Biochemist: The target is an HPt domain-containing protein from Novosphingobium: MDLIDRELTLSQFEALPPEVVAPLCEATASDLREWSLRLLEAVVAEDPEAVRRARHSLKGLCANFGADSVMQHAGGDLRPPEARARFQDCIEATITAVLAIAAPLIPQ

The starting binder is a nanobody: QLQLVESGGGLVQAGGSMRLSCAASGSIEFKPMGWHRQAPGKQRELVAAIYLRVPLYDDSVKGRFTISRDNTKNTVYLQMNSLKVEDTAVYYCARLRSFLGEADYWGQGTQVTVSS

Folding the sequences together gives this model.
């Protein structure tokens, strides 16, 4: 399914100076993980304001890559532990997919 | 509908410093943001951009200008040091569709004039 929009994702990186690509990948991965963790913590803490804010942030970040699967999981019912596990798996798969698009653009 | 309002421009002597601000009416946290400039008789050109804490600069301003942002205030800054007469331009804040992509929102601009 739509883990990422590959063409949109490539457009985020392809024209950049090579020295910018690796830091941007690191920042992307870090932010996806940070907000996913904040969302899960907010769900466990039963803090609806924190849930709303984390969902908003994830949607804003995911829009840059067309990461529809993450947005769908983030908007669903994350109270069951298995739903949270599926969401975490989706986040990591999305990070891997973004980095795979950017990898050929990173100097060795 | 996002609105971008630049401020901080004015007249400064060569070698001086100036800080521009761009206040956004909505969230800009996960969008690339840029400062562009247009000198008299020239095309608008990218000066600096920032995306997810990663800055990018035109070669003509590297080491002299610093782009930054404060997400809690929805504000982007351009700190300009060691200003030269050739930095004279109208400076525009923009939200970008991708890090070096087209802008989807522009501010109205702020004049920076560097005198010798």

Where do they meet?

Structural biologist: On a mostly helical target surface, with hydrophobic residues such as L16, L24, W35, L61 and F65 among polar ones such as Q12, D31 and N64. Numbering is sequential along each chain, with no antibody scheme. All structures and binding effects here are predictions, so experiments might show something different.

Biochemist: In the binder's CDR1, F30 rests against target W35, S57, G60 and L61, and its backbone hydrogen-bonds to N64. What does F30I do?

Structural biologist: It is predicted to impair binding. Isoleucine keeps only target S57 and G60, probably because its short, branched side chain cannot span the surface the ring covers.

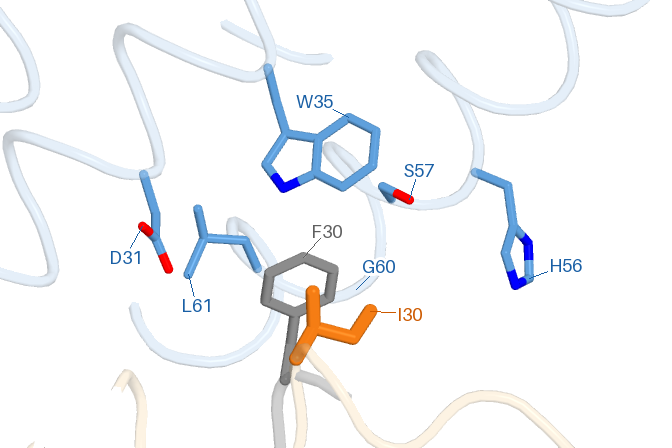
F30I beside target W35, S57, G60 and L61, with the old side chain gray, the new one orange and target residues blue. These views use one predicted model apiece and draw its polar contacts as dashes; the text counts only contacts that most of the models share.

Biochemist: In CDR3, S98 only grazes target S11 and Q12. What about S98L?

Structural biologist: Predicted binding is impaired. Leucine lies against target S11, but this polar spot may offer little reward for a greasy side chain.

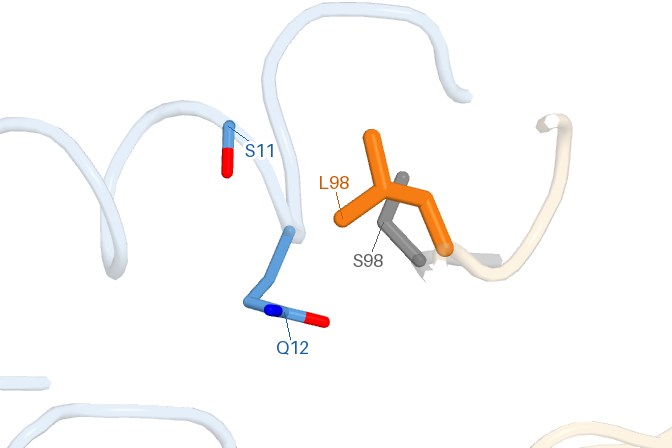
S98L near target S11 and Q12.

Biochemist: F30G removes the ring that covers target W35, S57, G60 and L61. What follows?

Structural biologist: The mutation is predicted to impair binding. The backbone bond to target N64 survives, and binder E29 now touches and hydrogen-bonds to target W35, apparently without making up for the ring.

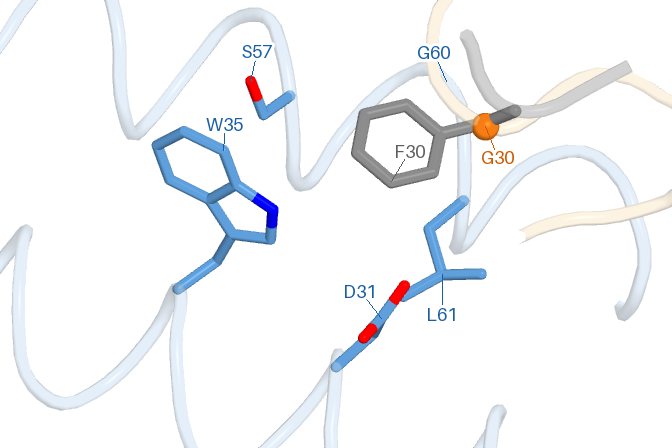
F30G with target W35, S57, G60 and L61.

Biochemist: In CDR2, R53 forms a salt bridge with target D31. How does R53W fare?

Structural biologist: It is predicted to impair binding severely. No reliable bound arrangement emerges, so poor accommodation of the bulky indole is only a guess.

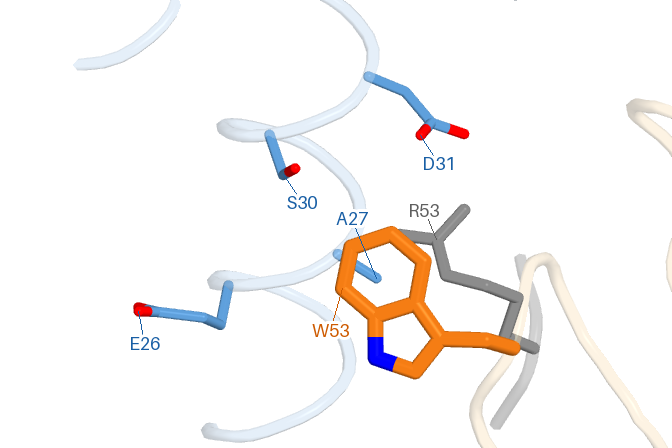
R53W near target A27, S30 and D31.

Biochemist: And R53S, at that same bridge to target D31?

Structural biologist: Predicted binding is essentially unchanged. Serine merely brushes target A27, suggesting the bridge is dispensable, perhaps because pairing charges barely repays the cost of stripping their water. The starting design remains the current lead.

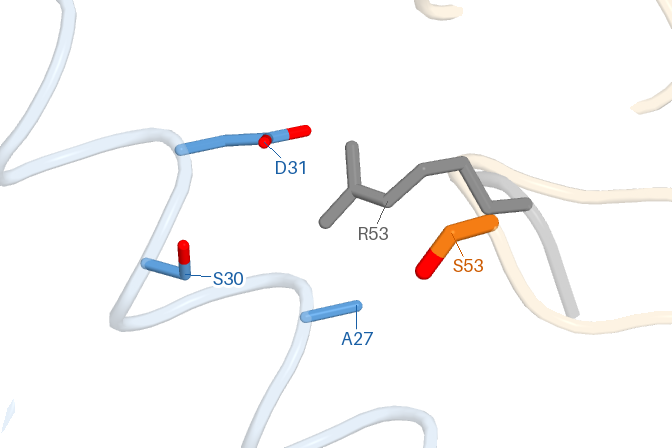
R53S beside target A27, S30 and D31.

Biochemist: Binder V54 sits against target P23 and L24. What happens with V54N?

Structural biologist: This variant is predicted to impair binding. Asparagine keeps both contacts and adds a hydrogen bond to the target's P23 backbone, but partly burying an amide may cost more than that bond returns.

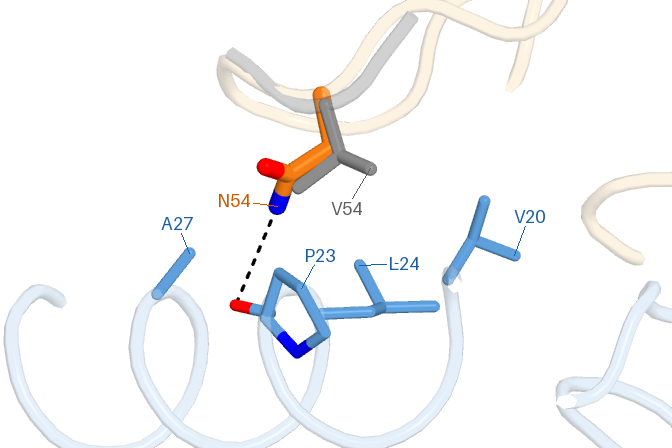
V54N with target P23 and L24.

Biochemist: Binder Y51 touches target L24 and hydrogen-bonds to N64, while binder L56 meets target P17. What about Y51L with L56V?

Structural biologist: Together they are predicted to improve binding, and this variant becomes the current lead. L51 contacts target L16 and L24, and V56 contacts target P17 and V20. Binder F30, R53 and F99 also gain interactions with target D31, A27 and Q12, respectively. A closer hydrophobic fit is plausible, though neither mutation can be credited alone.

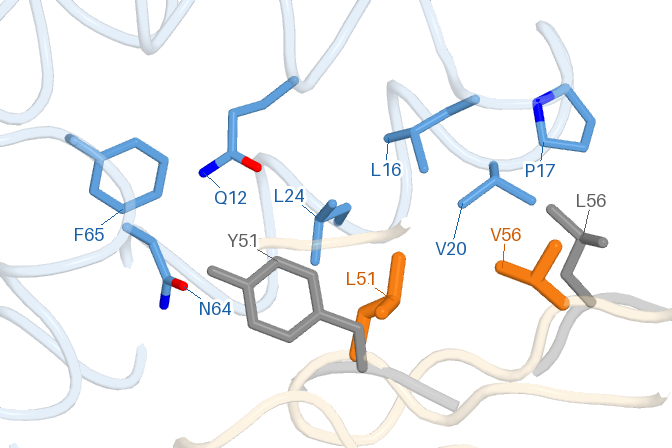
Y51L and L56V among target L16, P17, V20, L24 and N64.

Biochemist: Binder S27 skims target H56, and binder L100 leans on target L16. What do S27M and L100W do together?

Structural biologist: They leave predicted binding about level and are not kept. M27 settles against target H56 and W100 against target A15, but binder F30, L51 and L52 lose some packing, so gains and losses may cancel.

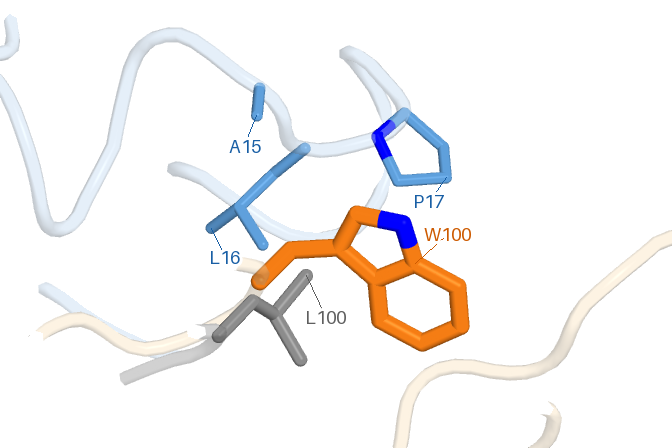
L100W near target A15, L16 and P17.

Biochemist: Binder F30 now covers target D31, W35, S57, G60 and L61, and binder V54 still meets target P23 and L24. How about F30N with V54T?

Structural biologist: The pair is predicted to impair binding greatly. There is no dependable placement to read contacts from. Losing the ring is a reasonable suspect, although V54T may contribute.

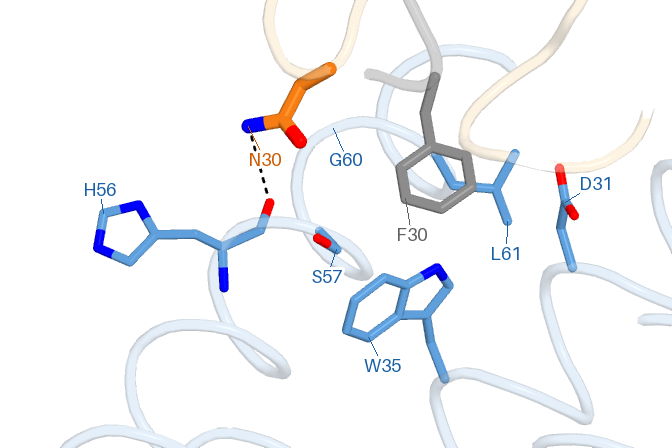
F30N beside target D31, W35, S57 and L61.

Biochemist: Binder F99 contacts target Q12, L16, L24, N64 and F65, with a backbone hydrogen bond to Q12. What does F99L do?

Structural biologist: It is predicted to improve binding and joins the current lead. Leucine keeps only target L16, while binder R97 gains a backbone hydrogen bond to target Q12 and binder L100 reaches target A15. Some packing by binder F30, L51 and L52 disappears. CDR3 may settle more comfortably, but the contacts alone do not explain the gain.

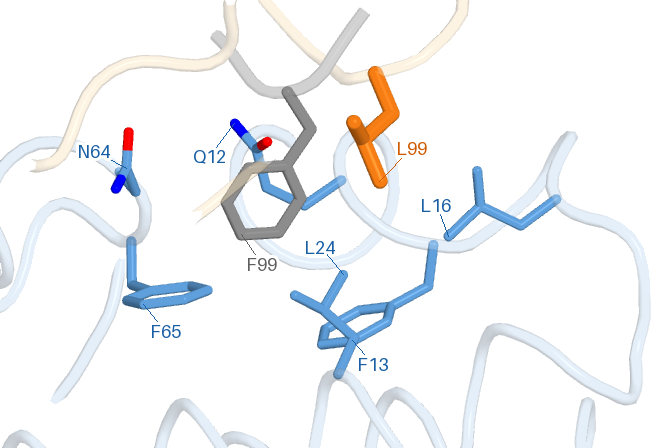
F99L among target Q12, L16, L24, N64 and F65.

Biochemist: Binder R53 now touches target A27 and hydrogen-bonds to its backbone, besides bridging to D31. Binder L99 touches target L16. What comes of R53Y with L99Y?

Structural biologist: Predicted binding is sharply impaired. Y53 hardly reaches target D31, while Y99 recovers most of the earlier phenylalanine's contacts. Binder F30 and R97 lose their backbone bonds to target N64 and Q12. Either ring could be displacing its neighbors.

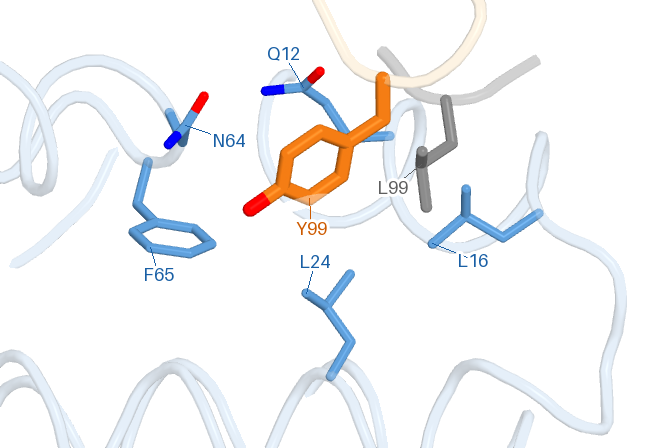
L99Y with target Q12, L16, L24 and N64.

Biochemist: Suppose R53Y, replacing the arginine at target A27 and D31, comes with L51M, replacing the leucine on target L24?

Structural biologist: That is also predicted to impair binding severely, and no trustworthy complex emerges. Every variant with an aromatic at binder position 53 fares badly, which casts suspicion on tyrosine without clearing methionine.

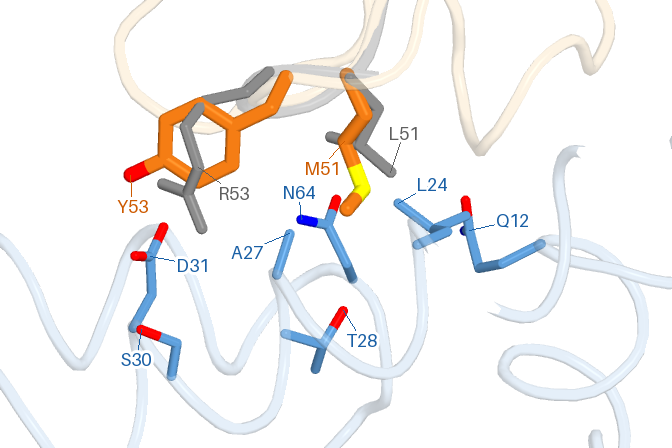
R53Y and L51M, laid onto the earlier design's pose, near target L24, A27 and D31.

Biochemist: Binder F30 lies on target W35, S57, G60 and L61, and binder L52 on target A27 and L61. What about F30M with L52Y?

Structural biologist: They are predicted to impair binding greatly. M30 touches target D31, W35, S57 and L61, while Y52 meets target L24 and L61 and hydrogen-bonds to N64. Binder R97 and S98 lose interactions with target Q12, so the combination may shift how CDR3 sits.

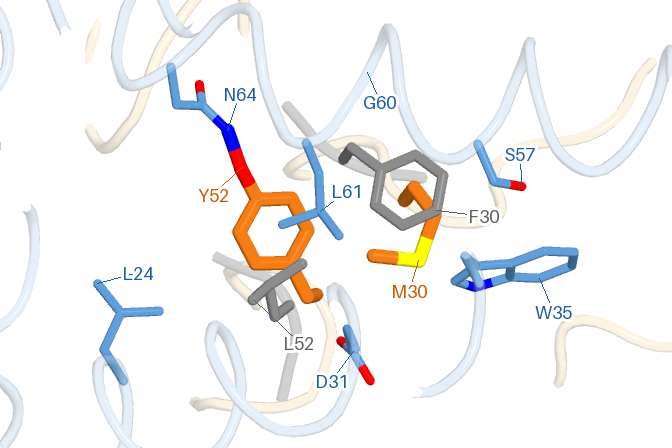
F30M and L52Y among target L24, W35, L61 and N64.

Biochemist: Binder S98 now hydrogen-bonds to the target's S11 backbone and touches Q12, while binder L100 covers target A15 and L16. And S98H with L100Y?

Structural biologist: This pair is predicted to impair binding. H98 touches target S11 without the hydrogen bond, Y100 adds target P17, and binder R97 loses its bond to target Q12. The added bulk may disturb the loop's fit.

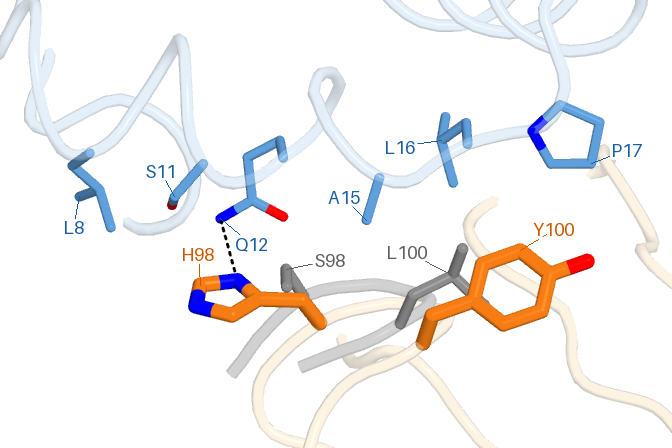
S98H and L100Y beside target S11, Q12, A15, L16 and P17.

Biochemist: How does F30L compare with the ring on target W35, S57, G60 and L61?

Structural biologist: It is predicted to impair binding severely. Leucine keeps target S57, L61 and the backbone bond to N64, but loses W35 and G60. Hydrophobicity alone seems insufficient here, and a flat ring probably lies better over the target's glycine.

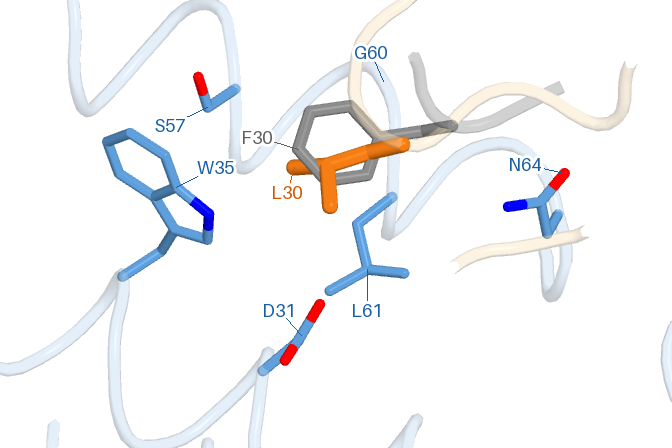
F30L with target W35, S57, G60, L61 and N64.

Biochemist: What if F30W changes the ring on that patch, while L52N replaces the leucine on target A27 and L61?

Structural biologist: Predicted binding is greatly impaired. W30 retains the old contacts, adding target D31 and a hydrogen bond to the S57 backbone, whereas N52 only grazes target T28, D31 and L61. Lost hydrophobic packing at binder position 52 is a plausible cause, but tryptophan's own effect is unresolved.

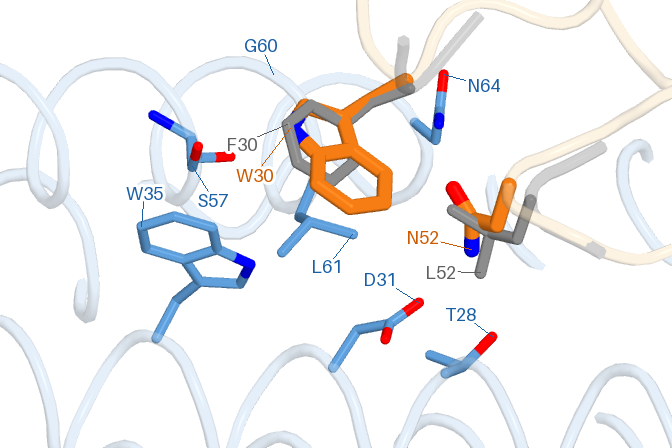
F30W and L52N near target T28, D31, W35, S57 and L61.

Biochemist: Binder S98 bonds to the target's S11 backbone and rests on Q12. What does S98D do?

Structural biologist: It is predicted to impair binding. Aspartate still touches target Q12, but the bond to S11 goes, as does binder R97's bond to target Q12. A carboxylate may be costly to shield from water here.

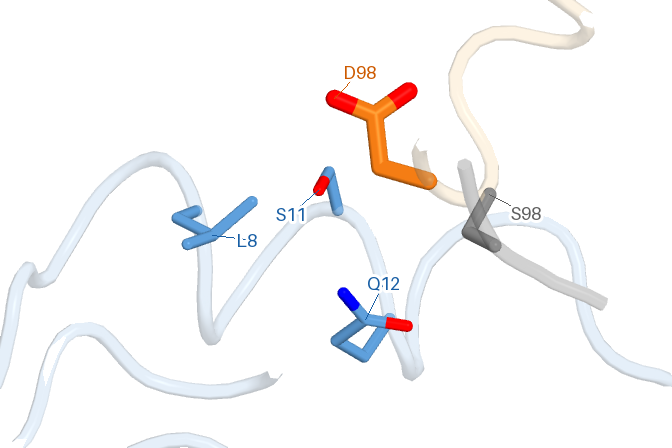
S98D beside target L8, S11 and Q12.

Biochemist: And S98K, replacing the same serine at target S11 and Q12?

Structural biologist: Predicted binding stays about the same, and the current lead keeps serine. Lysine makes only glancing contact and loses the same hydrogen bonds as aspartate, so those losses alone cannot explain S98D. Perhaps its flexible chain lets the charge stay in water.

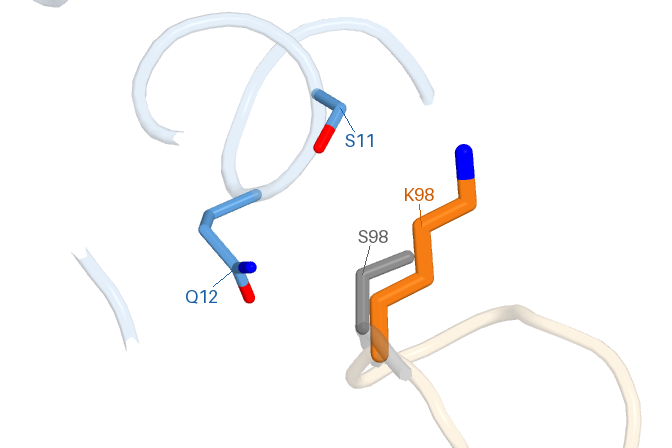
S98K near target S11 and Q12.

Biochemist: Binder L51 contacts target L24. What happens with L51F?

Structural biologist: The mutation is predicted to improve binding and enters the current lead. Phenylalanine keeps target L24 and reaches N64 and F65. Binder L52 gains target L24 and T28, although binder R53 loses its packing against target A27. The ring may fill space vacated by F99L.

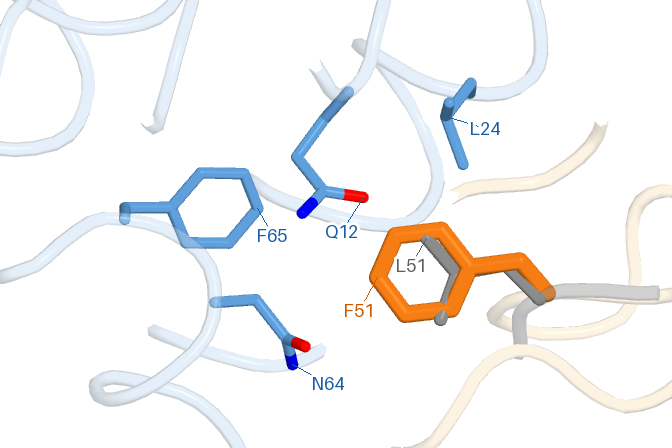
L51F among target Q12, L24, N64 and F65.

Biochemist: Which design is best overall?

Structural biologist: That variant, which carries Y51F, L56V and F99L relative to the start: QLQLVESGGGLVQAGGSMRLSCAASGSIEFKPMGWHRQAPGKQRELVAAIFLRVPVYDDSVKGRFTISRDNTKNTVYLQMNSLKVEDTAVYYCARLRSLLGEADYWGQGTQVTVSS

It is predicted to improve binding greatly over the starting nanobody, and its interface is modelled with confidence.

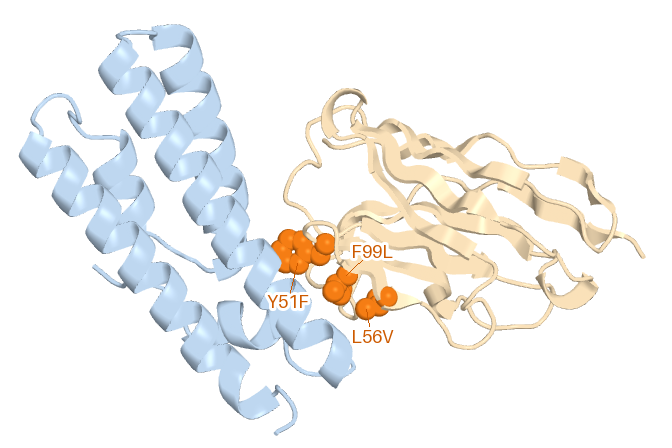
The whole final complex, with the target pale blue, the binder pale orange and side chains that differ from the start as orange spheres.

Biochemist: So what does this target want from a binder?

Structural biologist: The predictions favor phenylalanine at binder position 30, over target W35, S57, G60 and L61, and at binder position 51, against target L24, N64 and F65. Around those rings they favor the binder's aliphatic L52, V54, V56, L99 and L100, though positions 52, 56 and 100 are judged only from paired mutations. At the polar edge, binder S98 and the R97 backbone supply hydrogen bonds to target S11 and Q12. Lysine is tolerated at binder position 98, and either arginine or serine serves at 53.

On the binder, the predictions argue against shrinking F30 or making it aliphatic, placing aromatics at 53, putting asparagine at 54 or possibly 52, and using leucine or aspartate at 98. They appear to reward a fitting shape more than additional contacts.